The target is the urease accessory protein UreE from Alphaproteobacteria.

Target sequence: MMITLEFEARFLRRKRMLTDCGLPFIVDLPETVSLDAGDAFLLDDGRRVIVRAAAEPVVEIRHKNLAKIAWHIGNRHTPCEIRQDYLVIRRDHVLEDLLVRLGTTLAIAEAPFNPEGGAYGVGRTHGHAH

Starting binder: GPGRYELEVDLWRDPDGRVRVALVFVDADGNPVAILIRAFDTREEARRYLLDLADEAAEDPDLGFSDEEIEALREAARELAR

The two are predicted to dock like this:
Amino acid sequence: MMITLEFEARFLRRKRMLTDCGLPFIVDLPETVSLDAGDAFLLDDGRRVIVRAAAEPVVEIRHKNLAKIAWHIGNRHTPCEIRQDYLVIRRDHVLEDLLVRLGTTLAIAEAPFNPEGGAYGVGRTHGHAH
Amino acid sequence: GPGRYELEVDLWRDPDGRVRVALVFVDADGNPVAILIRAFDTREEARRYLLDLADEAAEDPDLGFSDEEIEALREAARELAR
Repeated sequence: MMITLEFEARFLRRKRMLTDCGLPFIVDLPETVSLDAGDAFLLDDGRRVIVRAAAEPVVEIRHKNLAKIAWHIGNRHTPCEIRQDYLVIRRDHVLEDLLVRLGTTLAIAEAPFNPEGGAYGVGRTHGHAH
Repeated sequence: GPGRYELEVDLWRDPDGRVRVALVFVDADGNPVAILIRAFDTREEARRYLLDLADEAAEDPDLGFSDEEIEALREAARELAR
């Protein structure tokens, strides 16, 4: 089974959730976790609910010196996805204004958001109870 | 849609004396379709778990619980206080 979640919805501890096919289940973890695409919940009947990243509003950021721009984004502790030719953040009007002042080119897109550090947990399983 | 599944809370003691709480989603025919099980050393710990979950769900609609589901949690907690 699959569950498709935007980035903000991938930080949780307790929630009544629905799979993509409409099956309800409860997440109840001892601590708040960050869920990465490819992580799974193990249900008590042995089934797995695999997390997928939903397409969501993001900003694609281009500049002749991407390393400098990535440093500014990281200094603000903003989640950032790094691609070969551009960076990605979620829409943030304050940070977008700053990036324009730094000479970036911005493009709005609808895409899955998988920032740096988010991919390290691919394939992890989160259990509810045993 | 709404009302396809109902939350039931099942309570029992297992053979080692621990209190078990099962949060069970059932379909319209009463068949279980999803189960979360927790175990506690005492009835009071199980009661506190259910009340803590119900109170959090009532305070934060983003947790996604319906009023009926919240009441089911609270009703089970009251049973444990017996």

All structures and binding effects here come from a computer model of the interface, and none is measured.

Q: The first candidate changes the binder's I to V at position 35 and L to F at position 53. I35, on strand 3, only grazes target D44, while L53, on helix 1, rests against target R14. What should we expect?

A: A predicted gain, so both edits enter the baseline. V35 still just grazes target D44, while F53 reaches target I26 as well as R14. The larger ring plausibly covers more nonpolar surface, though neither edit is tested alone.

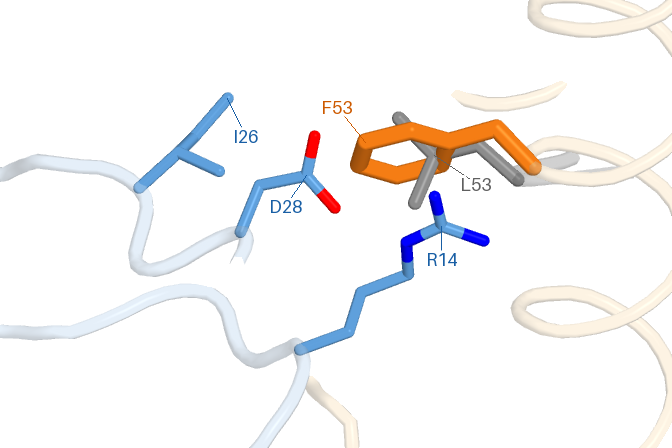
L to F at position 53, with the old side chain in gray, the new one in orange, and target R14, I26 and D28 in blue. Each close-up shows one of several predicted models, with close polar atoms joined by dashes; the text counts only contacts that most of the models share.

Q: Binder E56, on helix 1, forms salt bridges with target R13 and R14. What happens if we shorten it, with E to D at position 56?

A: The edit is predicted to be neutral, and the baseline keeps E56. D56 bridges to the same arginines, whose flexible side chains can probably accommodate the shorter acid.

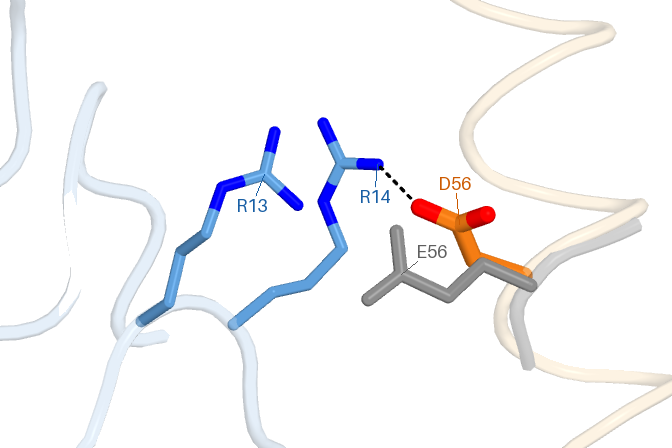
E to D at position 56, beside target R13 and R14.

Q: Now take L to K at position 63 with E to T at position 69. The binder's loop residue L63 shares a backbone hydrogen bond with target R16, and E69, on helix 2, lies against that arginine in a salt bridge. How does the pair fare?

A: It is strongly disfavored by the calculation and is dropped. The model cannot place this binder reliably, so its contacts are unknown. Removing an acid and adding a positive charge near an arginine could each contribute.

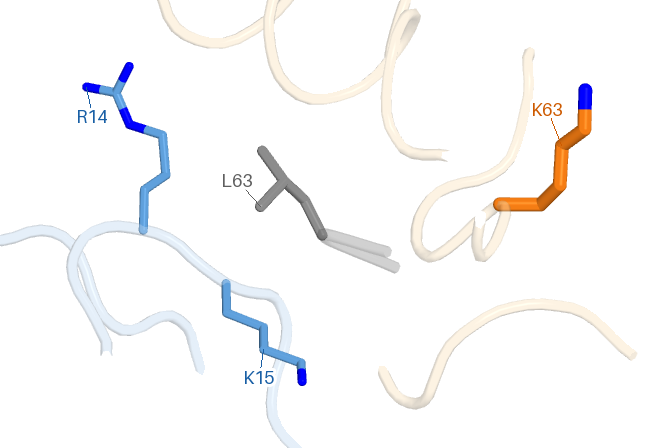
L to K at position 63, laid onto the baseline pose near target R14 and K15.

Q: Binder A34, on strand 3, sits against target F25. What does a hydroxyl do here, with A to S at position 34?

A: Predicted affinity rises, and S34 joins the baseline. The serine keeps the contact with target F25 and adds a hydrogen bond to the backbone of target P24. It seems small enough to fit while giving that backbone a polar partner.

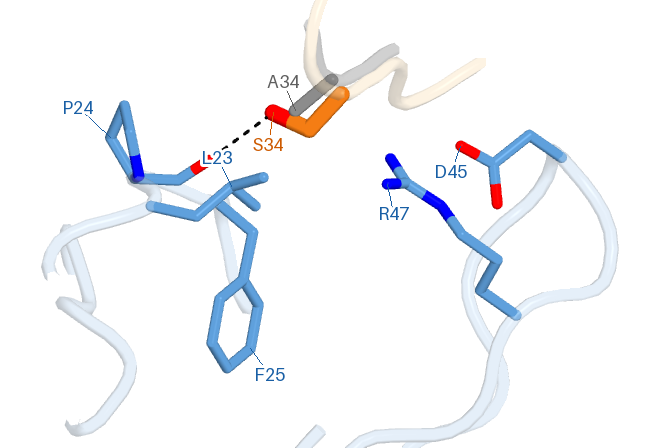
A to S at position 34, among target L23, P24, F25, D45 and R47.

Q: The binder's loop residue Y5 leans on target P24. What if its hydroxyl goes, with Y to F at position 5?

A: Predicted affinity holds about level, so Y5 stays. F5 meets the same proline, which suggests that the ring is enough for this contact.

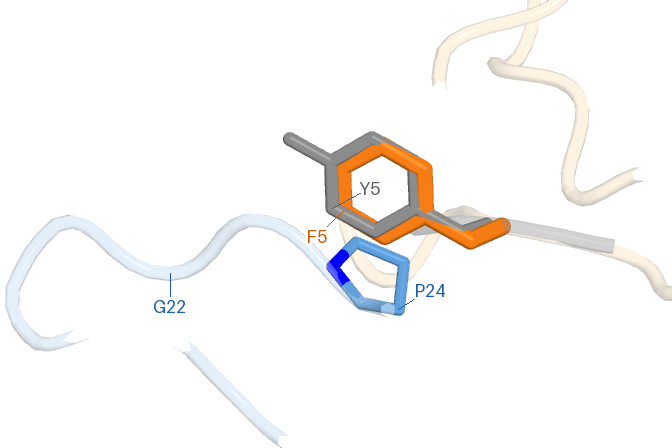
Y to F at position 5, with target G22 and P24.

Q: Binder D62, in a loop, makes only glancing contact with target K15. Does D to E at position 62 change anything?

A: The calculation has no real preference, and the baseline stands. E62 also just skims the lysine, so the extra length apparently yields no steady salt bridge.

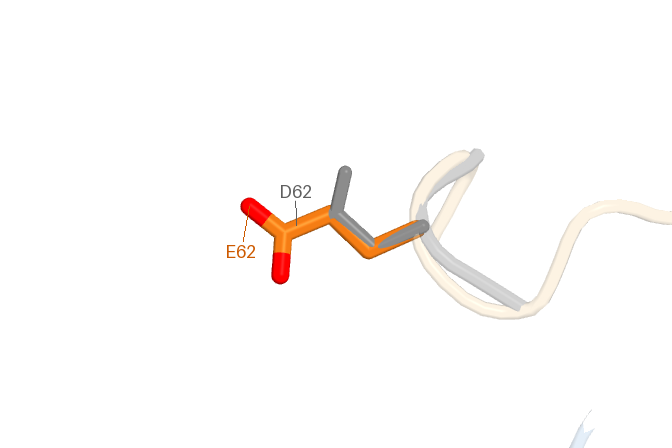
D to E at position 62, with no target residue close enough to draw.

Q: Neither binder P2, in a loop, nor E6, on strand 1, has a lasting contact with the target. What comes of P to R at position 2 plus E to R at position 6?

A: Together they are predicted to be neutral, and neither is kept. R6 remains unengaged, while R2 touches target R16, bringing like charges together. The added contact and the repulsion may offset each other, or both may matter little.

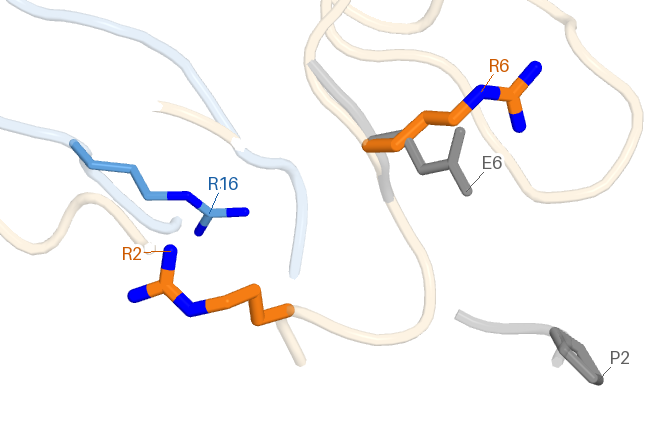
P to R at position 2 and E to R at position 6, with target R16 and the old binder laid onto the new pose.

Q: Consider E to Y at position 56 with L to D at position 63. Binder E56 pairs with target R13 and R14, and L63 bonds to target R16 through the backbone. Which way does this go?

A: The result is a predicted loss, and the baseline is unchanged. Y56 lies against target R13 and R14 without salt bridges, while D63 keeps the backbone bond. The cost could come from a bulky ring replacing the acid, from a charge replacing the leucine, or from both.

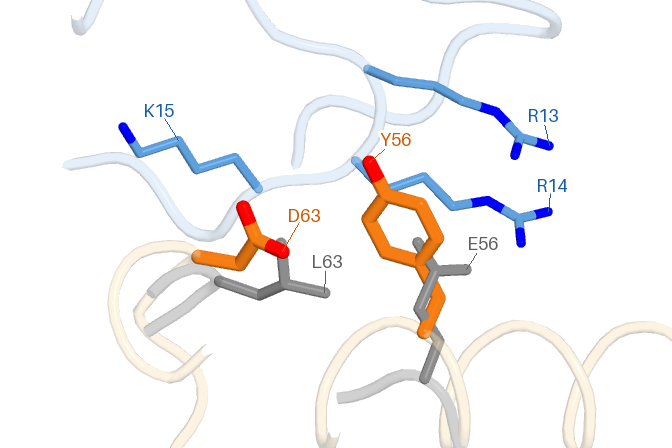
E to Y at position 56 and L to D at position 63, with target R13, R14 and K15.

Q: G1, at the tip of the binder chain, has no regular partner on the target. What about G to S at position 1?

A: Predicted affinity is essentially unchanged, and G1 remains. Serine finds no partner either, which probably explains the indifference.

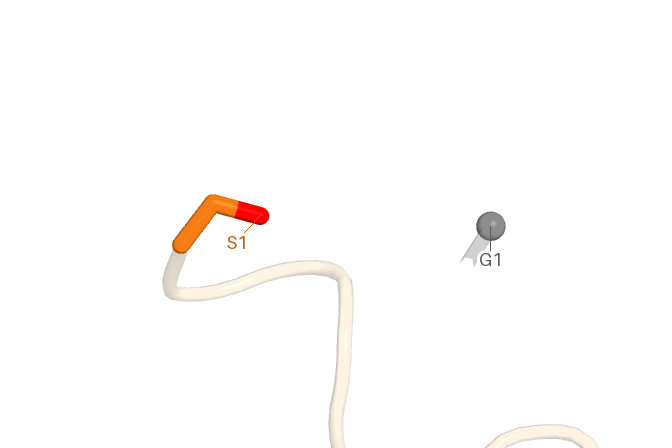
G to S at position 1, with the old binder laid onto the new pose and no target residue in range.

Q: Binder E69 lies against target R16 and forms a salt bridge with it. What follows from E to K at position 69?

A: Predicted affinity falls sharply, and the edit is discarded. No dependable binding arrangement emerges. The likely reason is that lysine turns an attraction to target R16 into a repulsion.

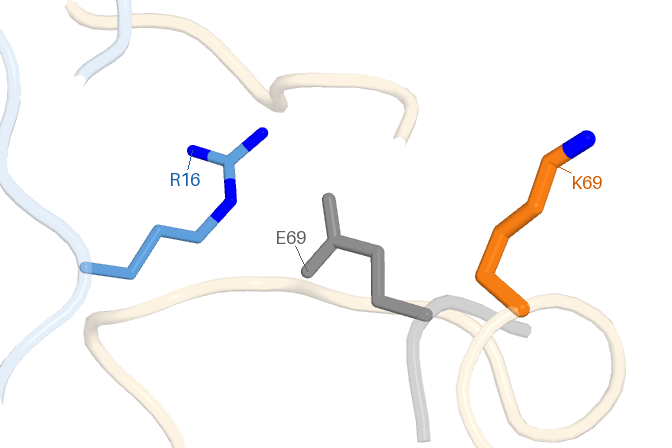
E to K at position 69, laid onto the baseline pose beside target R16.

Q: Suppose the binder's unengaged G1 takes on a charge, with G to D at position 1. What is your guess?

A: This is predicted to be neutral and is not carried forward. D1 forms no persistent contact, so its charge is presumably too far from the target to count.

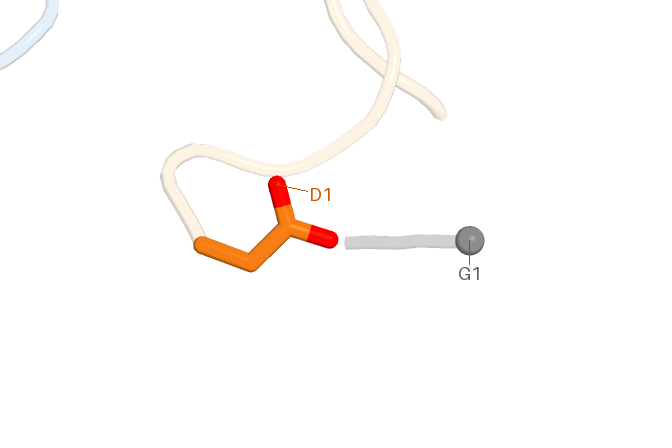
G to D at position 1, with the old binder laid onto the new pose and no target residue nearby.

Q: Binder I37, on strand 3, touches target D44 and hydrogen-bonds to it through its own backbone. How does I to R at position 37 compare?

A: There is neither a clear predicted gain nor a loss, so I37 stays. R37 preserves those contacts and adds a hydrogen bond to the backbone of target D44. The contacts do not explain why that brings no benefit.

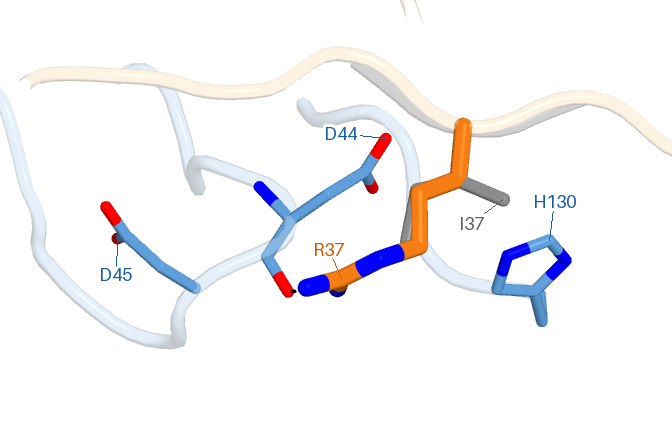
I to R at position 37, with target D44, D45 and H130.

Q: E to S at position 56 removes the binder acid that bridges to target R13 and R14. What is the effect?

A: The calculation rates it about the same, and the baseline retains E56. S56 hydrogen-bonds to target R14, and binder D52 picks up a salt bridge to that arginine, while binder L36 loses touch with target D28. The neighboring acid may be compensating for the missing one.

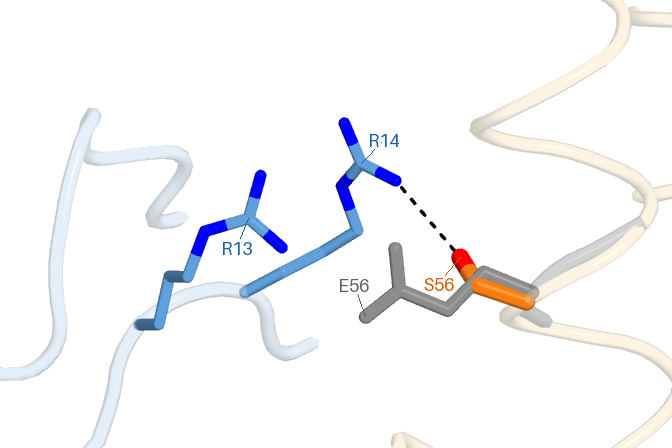
E to S at position 56, next to target R13 and R14.

Q: Binder E69 offers target R16 both surface contact and an opposite charge. What does a nonpolar side chain give, with E to I at position 69?

A: A large predicted loss, so E69 stays. The binder shifts on the target, and I69 holds no stable contact. Since the lysine and threonine candidates also remove this acid and fare poorly, its salt bridge looks like an anchor.

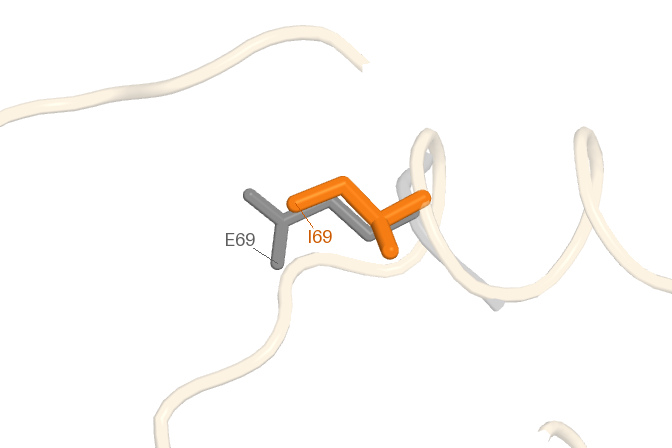
E to I at position 69, with the old binder laid onto the new pose and no target residue close enough to draw.

Q: Binder S34 touches target F25 and hydrogen-bonds to the backbone of target P24. Where does S to R at position 34 lead?

A: It is predicted to be strongly deleterious and is set aside. R34 gives up the serine's contacts and meets target L43 and H130 instead. Binder V33 loses its contacts with target L23 and P24 and its backbone hydrogen bond to target R47, although binder Y5 gains a backbone hydrogen bond to target R16. Arginine is probably too large for a site that accepts alanine and serine.

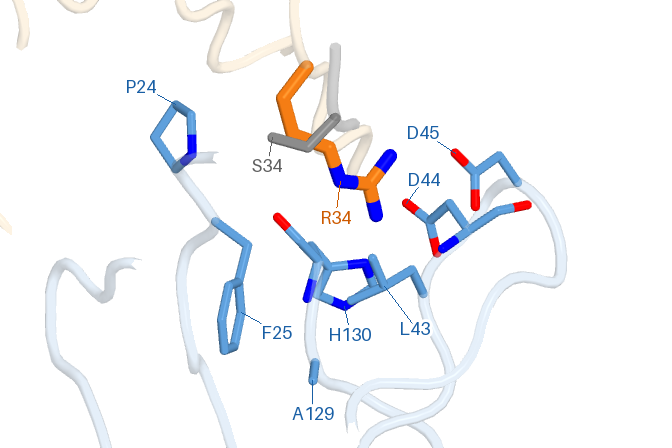
S to R at position 34, with target residues including P24, F25, L43 and H130.

Q: Take E to T at position 56 with F to L at position 65. Binder E56 bridges to target R13 and R14, and its loop residue F65 nestles against target K15, R16 and I26. What do you predict?

A: Predicted affinity falls steeply, and neither edit is kept. T56 scarcely reaches target R14, and L65 retains only target R16. Binder D52 gains a salt bridge to target R14, while binder R38 settles against target D28 and binder L36 leaves it. Because serine is tolerated at position 56, the lost aromatic ring is the likelier cause, but no candidate isolates it.

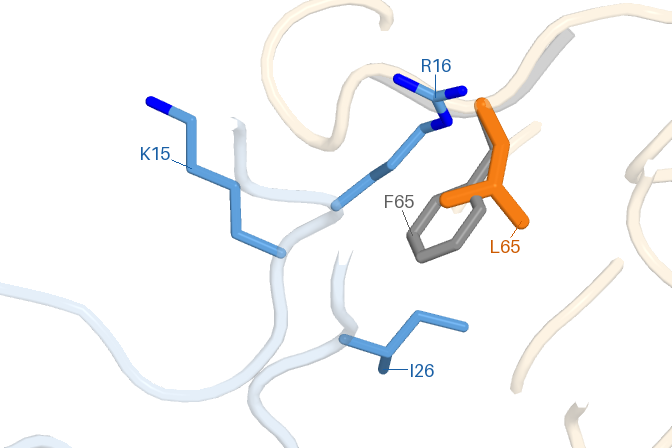
F to L at position 65, with target K15, R16 and I26.

The best design carries I to V at position 35, L to F at position 53 and A to S at position 34. It shows a large predicted gain over the start, and its interface is modelled with confidence.

Final binder: GPGRYELEVDLWRDPDGRVRVALVFVDADGNPVSVLIRAFDTREEARRYLLDFADEAAEDPDLGFSDEEIEALREAARELAR

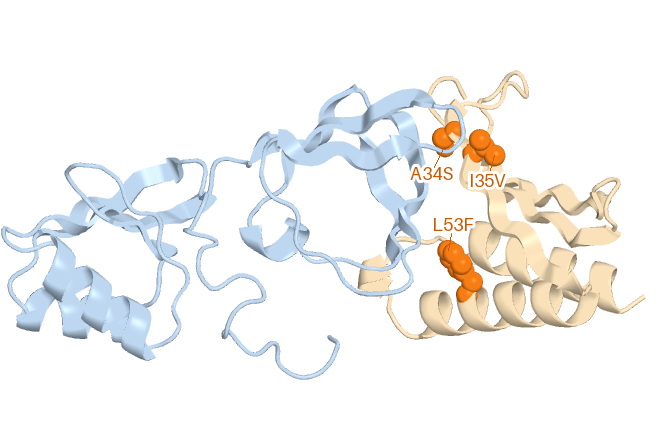
The whole final complex, with the target in pale blue, the binder in pale orange and the side chains that differ from the start as orange spheres.

So what does UreE want from a binder? The predictions favor an acid at binder position 69, facing target R16, and a small side chain at 34, preferably a serine that bonds to the backbone of target P24. They also appear to favor aromatic rings at binder positions 53 and 65, against target I26 and the nearby basic residues, though that evidence comes from paired edits. Binder position 56 accepts glutamate, aspartate or serine, and the edits tried at 1, 2, 5, 6, 37 and 62 make little difference.

In the modelled interface, binder L23, F25, V33 and L36 also cover the nonpolar stretch from target L23 to I26, while binder R38 and Y49 give target D28 polar partners. These positions go untested. The predictions argue against removing the acid at 69, crowding position 34 and, less certainly, giving up the ring at 65 or placing a charge at 63.